Seeking a better fit between a nanobody and a UBC core domain-containing protein

The target is a UBC core domain-containing protein from Dikarya.

Target sequence: MTYWNGTILGPPHSNHANRIYSLSIECGPNYPDEPPKIKFISRVNLPCVDVNTGEVKPTEFHTLRDWKRSYTMETILLELRKEMALPANKKLGQPKEGTTF

Starting nanobody, numbered sequentially along the chain: DVQLVESGGGLVQPGGSLRLSCAASGFTFSDYTMGWFRQAPGKEREFIGTISAGGGVAFYAVSEKGRFTISRDNSKNTLYLQMNSLRPEDTAVYYCARGATPYYLLEYAYWGQGTLVTVSS

Predicted starting complex, target first:
């Protein structure tokens, strides 16, 4: 069981812009054959993120849903950042900056 | 020639802060993932963290407990490591490294010569 800390700088031209999001990444014993568990520590309003726990829902996030053992932590974080910039997501109302789950 | 030159190391007291720099040349800096490593005397090189080419994401070994922050300024071809709440066990030579390819990864192909950080009272 291995843990990593990630950060995402919210993309420009979105309601996430200029915010720094902290995440916890948990690699289980079967990683990289199985995907890691990803949890936002910083509060975010994003459809693939559970509103109560901050967990990135694997069925709602393509990188985890269609996991490949060649994907890295950087891949996951960059694809999450792209989710923030999607037209459907970039204007979502966001929680107070600095709050956590 | 790819060149990475670390600077900013030195002697600092426990609880102090230090900002390391890594000056990059010989490649298009903004195309590459960059990382920081360290090596304490008698130990293997330890991964600290990495930052994406555009600077939008980073990840860190949990052992740092949020004390270290990686950043970059692509207009100055410079990578940074901000270290806070320093402890004697942070004493090491600190290295910056460039990713092996422009698109990916934790594989690092080029390394600097290192800068020594000594944390002692």
């Amino acid at each position: 069981m291995t843990y990593w800390n990630g950060t995402i700088l919210g993309p420009p031209h979105s309601n996430h812009a200029n915010r720094i999001y902290s995440l916890s990444i948990e690699c289980g014993p079967n990683y990289p054959d199985e995907p890691p568990k990803i949890k936002f520590i910083s509060r975010v309003n994003l459809p693939c993120v559970d509103v109560n726990t901050g967990e990135v829902k694997p069925t709602e996030f393509h990188t985890l849903r269609d996991w490949k053992r060649s994907y890295t932590m950087e891949t996951i974080l960059l694809e999450l950042r792209k989710e923030m910039a999607l037209p459907a997501n970039k204007k979502l109302g966001q929680p107070k900056e600095g709050t956590t789950f | 020639d790819v060149q990475l030159v670390e600077s900013g190391g030195g002697l600092v007291q426990p609880g102090g802060s230090l900002r390391l720099s890594c000056a990059a040349s010989g490649f298009t800096f903004s195309d590459y993932t960059m990382g920081w490593f360290r090596q304490a005397p008698g130990k293997e090189r330890e991964f600290i963290g990495t930052i994406s080419a555009g600077g939008g994401v980073a990840f860190y070994a949990v052992s740092e407990k949020g004390r270290f922050t990686i950043s970059r300024d692509n207009s100055k071809n410079t990578l940074y490591l901000q270290m806070n709440s320093l402890r004697p066990e942070d004493t090491a030579v600190y290295y910056c490294a460039r990713g092996a390819t422009p698109y990916y990864l934790l594989e690092y192909a080029y390394w600097g010569q290192g800068t020594l950080v000594t944390v002692s009272s």

Every structure and change in binding described here comes from prediction, not measurement.

What happens when the binder's CDR2 loop takes two substitutions, glycine 56 to methionine and alanine 58 to leucine? The variant ranks far worse than the start. Gly56 and Ala58 form backbone hydrogen bonds with target strand residues Leu9 and Thr7, whereas the variant cannot be placed reliably. Larger side chains may disturb this pairing, though their separate effects are unclear.

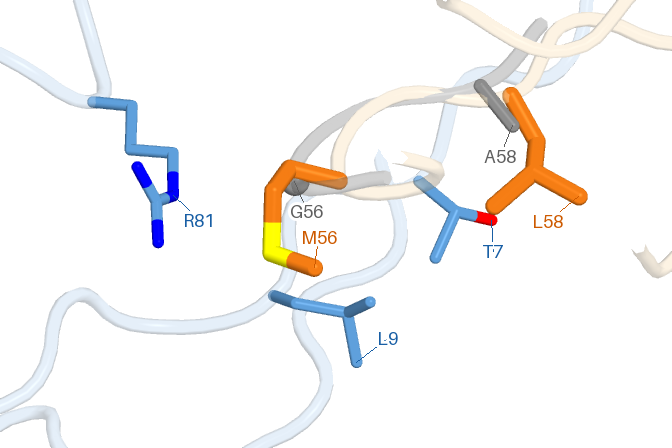
Glycine 56 to methionine and alanine 58 to leucine, with old side chains gray, new ones orange, and target Thr7, Leu9 and Arg81 blue. These views use one predicted model apiece and draw its polar contacts as dashes; the discussion ignores those that don't recur across predictions.

How does serine 52 to aspartate, also in CDR2, fare? It ranks about the same, so the start remains the current lead. Both side chains rest against Glu74 on the target's helix. Aspartate brings like charges together, but its compact shape may make that tolerable.

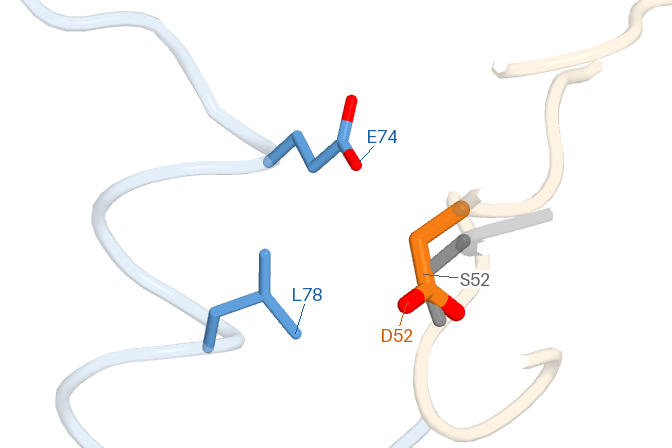
Serine 52 to aspartate, beside target Glu74 and Leu78.

What about alanine 58 to histidine together with phenylalanine 59 to tyrosine? The calculation disfavors this CDR2 pair. In the current lead, Ala58 pairs with the target strand and Phe59 lies against target Trp4 and Met73. The variant has no dependable binding geometry, so either bulk at 58 or a polar hydroxyl at 59 could be responsible.

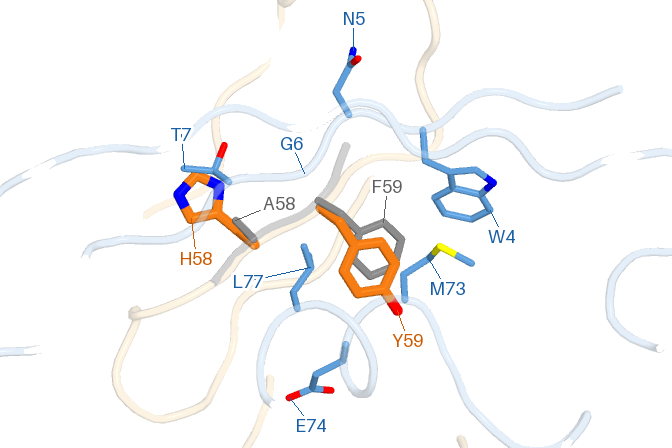
Alanine 58 to histidine and phenylalanine 59 to tyrosine, with target residues including Trp4, Thr7 and Met73.

In CDR1, what does threonine 33 to leucine do? The variant is predicted to bind worse. Thr33 hydrogen-bonds to target Glu74, and with leucine the binder's placement becomes uncertain. Leucine has no hydroxyl to offer the carboxylate, a plausible reason for the decline.

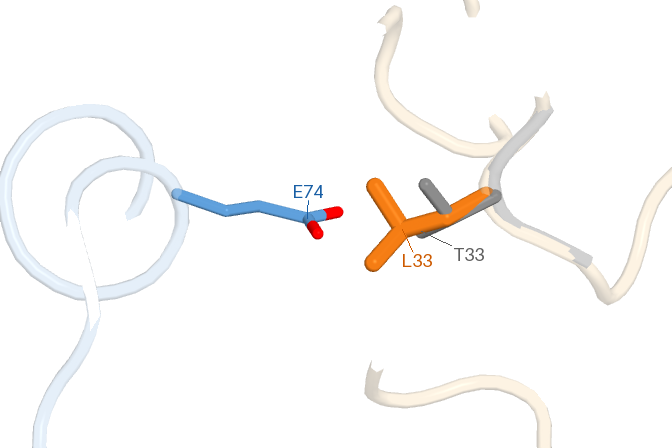
Threonine 33 to leucine near target Glu74, with the variant laid onto the earlier design's pose.

How does the calculation treat serine 52 to phenylalanine? It strongly disfavors the substitution. Serine fits against target Glu74, but no trustworthy arrangement emerges with phenylalanine. The ring probably needs more room than exists beside the helix.

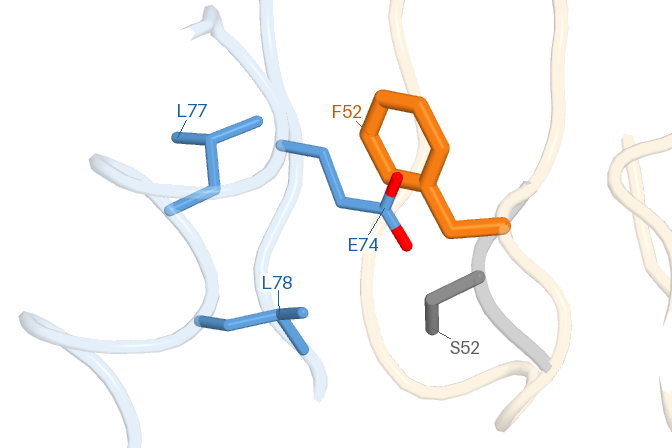
Serine 52 to phenylalanine, with target Glu74, Leu77 and Leu78.

What follows from changing valine 57 to tryptophan in CDR2? The modelled interaction gets much weaker. Val57 nestles among target Ile8, Leu77, Leu78 and Arg81, where strand meets helix, while the variant finds no convincing position. Tryptophan is also hydrophobic, but seems too large for this site.

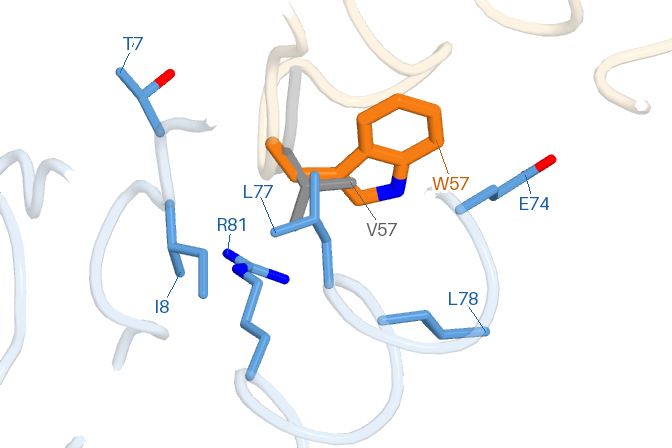
Valine 57 to tryptophan, among target residues including Ile8, Leu77, Leu78 and Arg81.

In CDR3, what is the effect of leucine 106 to asparagine? The variant ranks better and becomes the current lead. Neither residue keeps a consistent contact with the target. Elsewhere, however, binder Phe59 now meets target Glu74, and the backbone of binder Leu105 hydrogen-bonds to that same glutamate. The benefit appears indirect, perhaps through a change in how the loop settles.

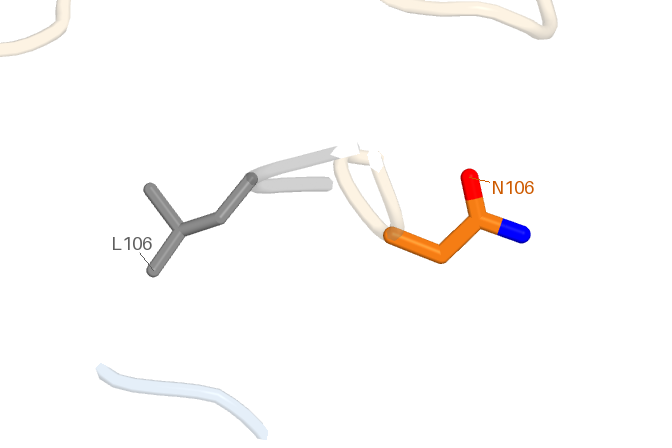
Leucine 106 to asparagine, with the old binder laid onto the new pose and no target residue near enough to draw.

With Asn106 in place, how does threonine 33 to serine compare? It is favored by the calculation and carried forward. Serine preserves the hydrogen bond to target Glu74 but gives up threonine's packing against it. Binder Ser52 regains contact with that glutamate, while the bond from binder Leu105 disappears. Taken with the leucine result, this suggests that the hydroxyl matters at 33 and the methyl group is dispensable.

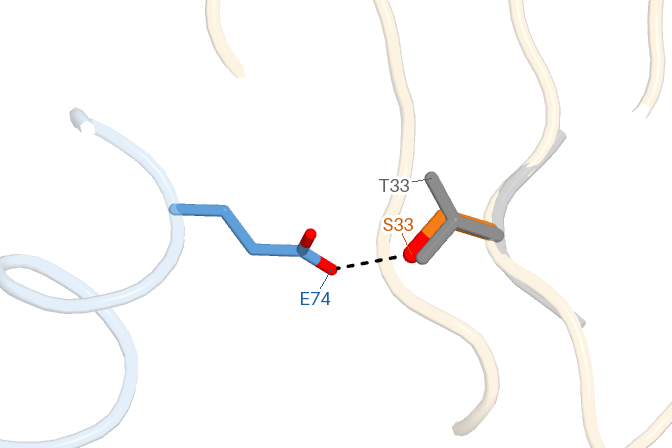
Threonine 33 to serine, beside target Glu74.

What does glycine 56 to methionine do on its own? It ranks worse than the current lead. The backbone bond to target Leu9 survives, and methionine leans on target Arg81, which loses its contact with binder Val57. A long side chain may be awkward here even though it makes a contact of its own.

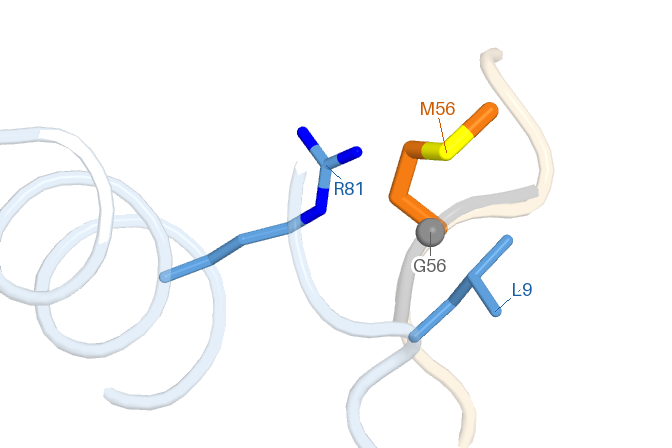
Glycine 56 to methionine, with target Leu9 and Arg81.

Where does serine 52 to arginine rank? Far worse than the current lead. Serine's contact with target Glu74 gives way to a complex too uncertain to interpret. Arginine could in principle form a salt bridge there, but its result resembles phenylalanine's, while aspartate is tolerated. Size appears to outweigh charge.

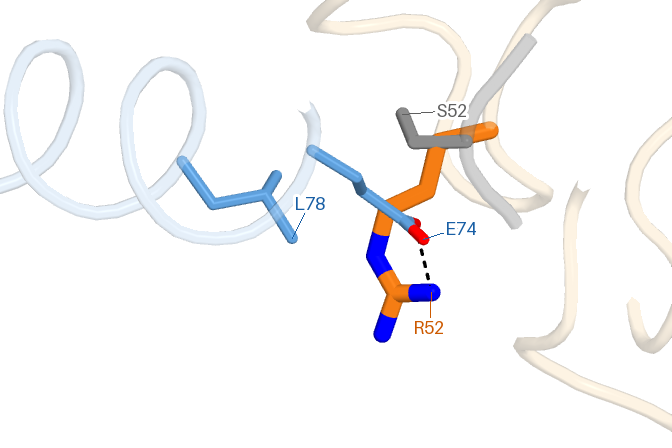
Serine 52 to arginine, near target Glu74 and Leu78.

Back in CDR3, what comes of tyrosine 104 to threonine? The modelled interaction gets weaker. Tyrosine only grazes target Ser70, and threonine makes no lasting contact. So small a difference in contacts does not explain the result.

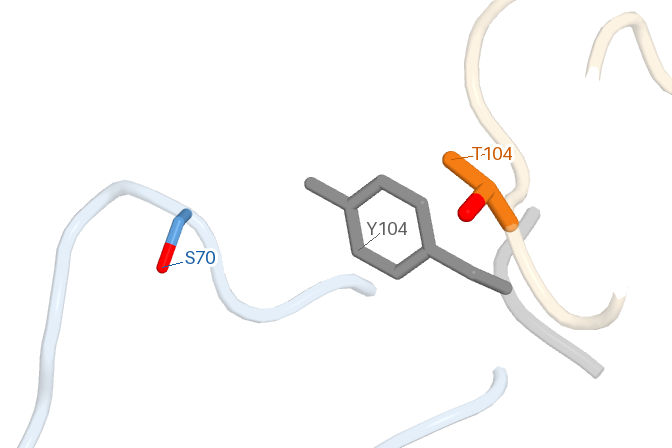
Tyrosine 104 to threonine, with target Ser70.

What if tyrosine 104 to proline is combined with leucine 105 to threonine? This variant is predicted to bind better, and both substitutions join the current lead. Pro104 sits against target Glu74, replacing tyrosine's faint contact with Ser70. Thr105 gives up leucine's contact with Glu74 and just brushes target Thr72. Binder Phe59 also gains target Leu77, and binder Asn106 reaches Thr72. Proline may stiffen CDR3 in a useful shape, but neither substitution can be credited alone.

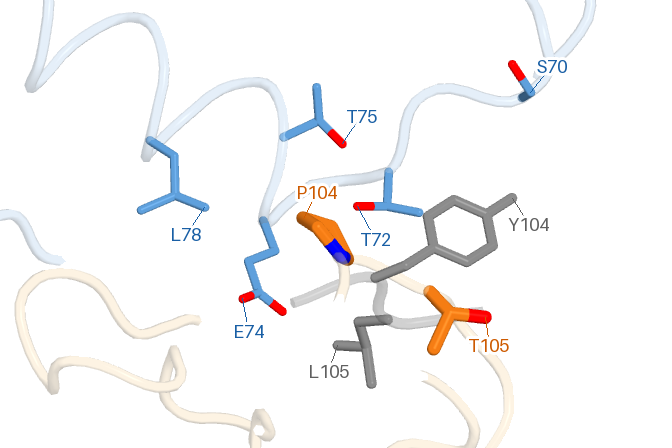
Tyrosine 104 to proline and leucine 105 to threonine, with target residues including Ser70, Thr72 and Glu74.

How do alanine 58 to serine and threonine 105 to leucine perform together? The pair ranks worse. Binder position 58 keeps its backbone bond to target Thr7, and position 105 still skims target Thr72. These unchanged contacts reveal neither the cause nor which substitution is responsible.

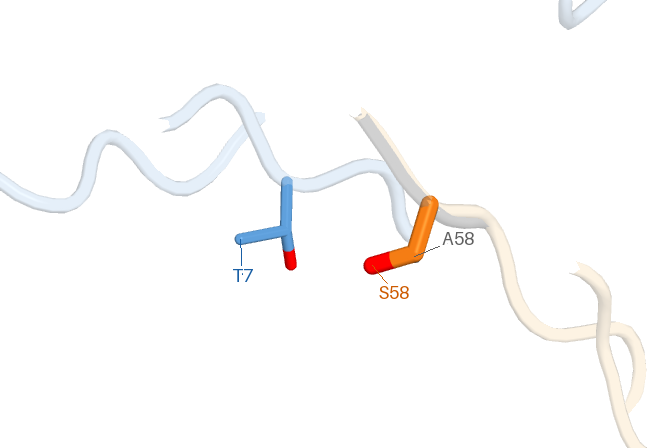
Alanine 58 to serine, beside target Thr7.

And threonine 105 to serine alone? The modelled interaction is essentially unchanged, and Thr105 stays. Either residue makes only glancing contact with target Thr72, so threonine's methyl group seems to contribute little.

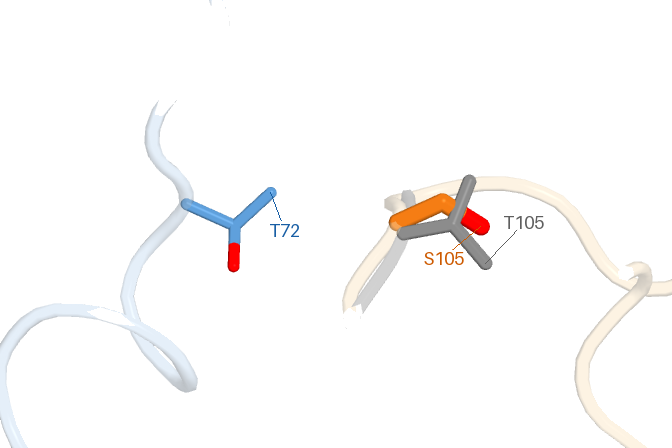
Threonine 105 to serine, beside target Thr72.

What results from glycine 56 to asparagine with proline 104 to lysine? The combination is disfavored by the calculation. Asn56 retains the backbone bond to target Leu9 and meets target Arg81, while Lys104 loses proline's hold on target Glu74. Binder Val57 also parts from Arg81, and binder Phe59 from Glu74. Thinner packing along the helix may be the cost, and either substitution could contribute.

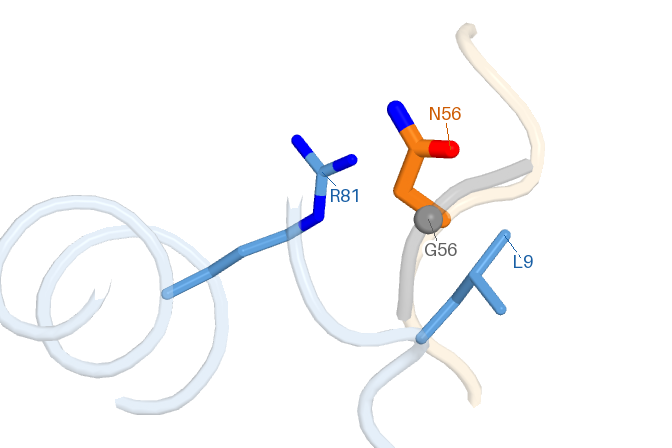
Glycine 56 to asparagine, with target Leu9 and Arg81.

How does the binder respond to serine 52 to lysine plus valine 57 to methionine? It is predicted to bind far worse. The original residues fit against target Glu74 and the patch around target Ile8 and Leu77, respectively, but the variant cannot be positioned with any certainty. Crowding at 52 would match the earlier results, although methionine may share the blame.

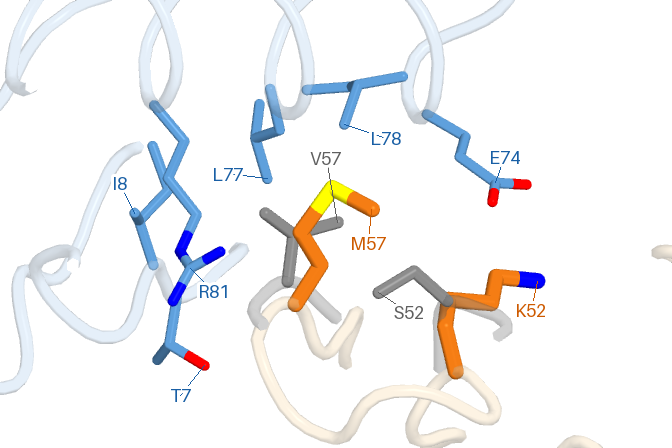
Serine 52 to lysine and valine 57 to methionine, with target residues including Ile8, Glu74, Leu77 and Arg81.

What happens with glycine 56 to alanine? It ranks about level with the current lead, which keeps glycine. Alanine maintains the backbone bond to target Leu9 and touches target Arg81, while binder Val57 loses Arg81 and binder Phe59 loses target Leu77. Methionine and asparagine show the same exchange at Arg81, so that exchange alone is unlikely to explain those variants' lower rankings. Their greater size is a likelier factor.

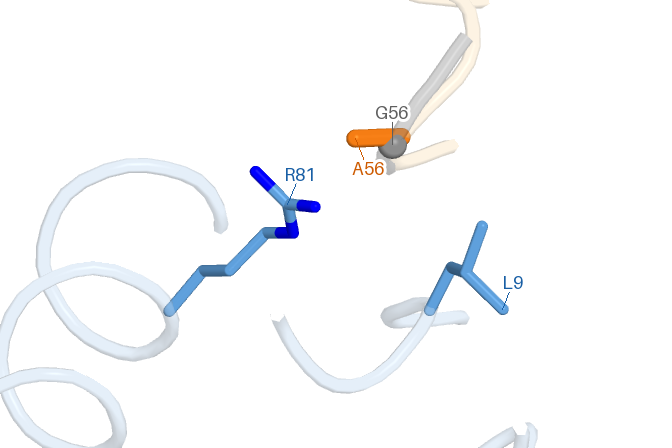
Glycine 56 to alanine, with target Leu9 and Arg81.

The best design overall combines threonine 33 to serine, tyrosine 104 to proline, leucine 105 to threonine and leucine 106 to asparagine. It ranks far better than the start, and its interface is predicted with confidence.

Final sequence: DVQLVESGGGLVQPGGSLRLSCAASGFTFSDYSMGWFRQAPGKEREFIGTISAGGGVAFYAVSEKGRFTISRDNSKNTLYLQMNSLRPEDTAVYYCARGATPYPTNEYAYWGQGTLVTVSS

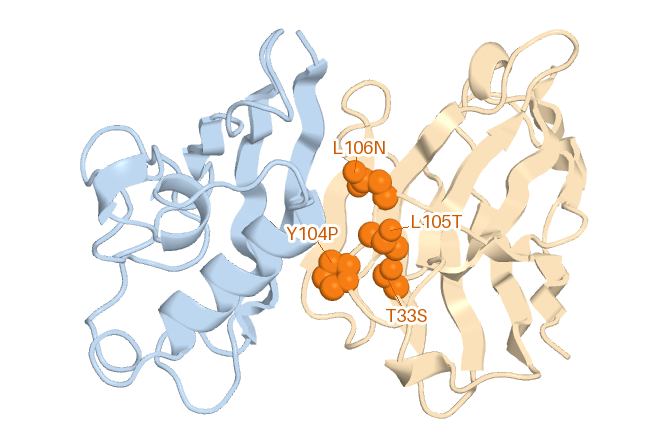
The whole final complex, with the target pale blue, the binder pale orange and side chains that differ from the start as orange spheres.

Against this target, the predictions favor a binder whose backbone at Gly56, Ala58 and Tyr60 pairs with target Leu9, Thr7 and Asn5. Hydrophobic side chains flank that pairing. A compact valine at binder position 57 fits between strand and helix, and binder Phe59 spans target Trp4, Met73, Glu74 and Leu77. From the binder's framework, Phe47 and Ala61 cover target Trp4, and Val62 meets target Tyr3.

Around target Glu74, the calculation prefers a small hydrogen-bond donor at binder position 33 and a small residue at 52. In CDR3 it favors Pro104 against that glutamate, accompanied by threonine or serine at 105, with Asn106 beside target Thr72. The predictions argue against large side chains at 52, even positively charged ones, and against leucine at 33, methionine at 56 and tryptophan at 57. Enlarging position 58 also looks unfavorable, though that evidence comes only from paired substitutions.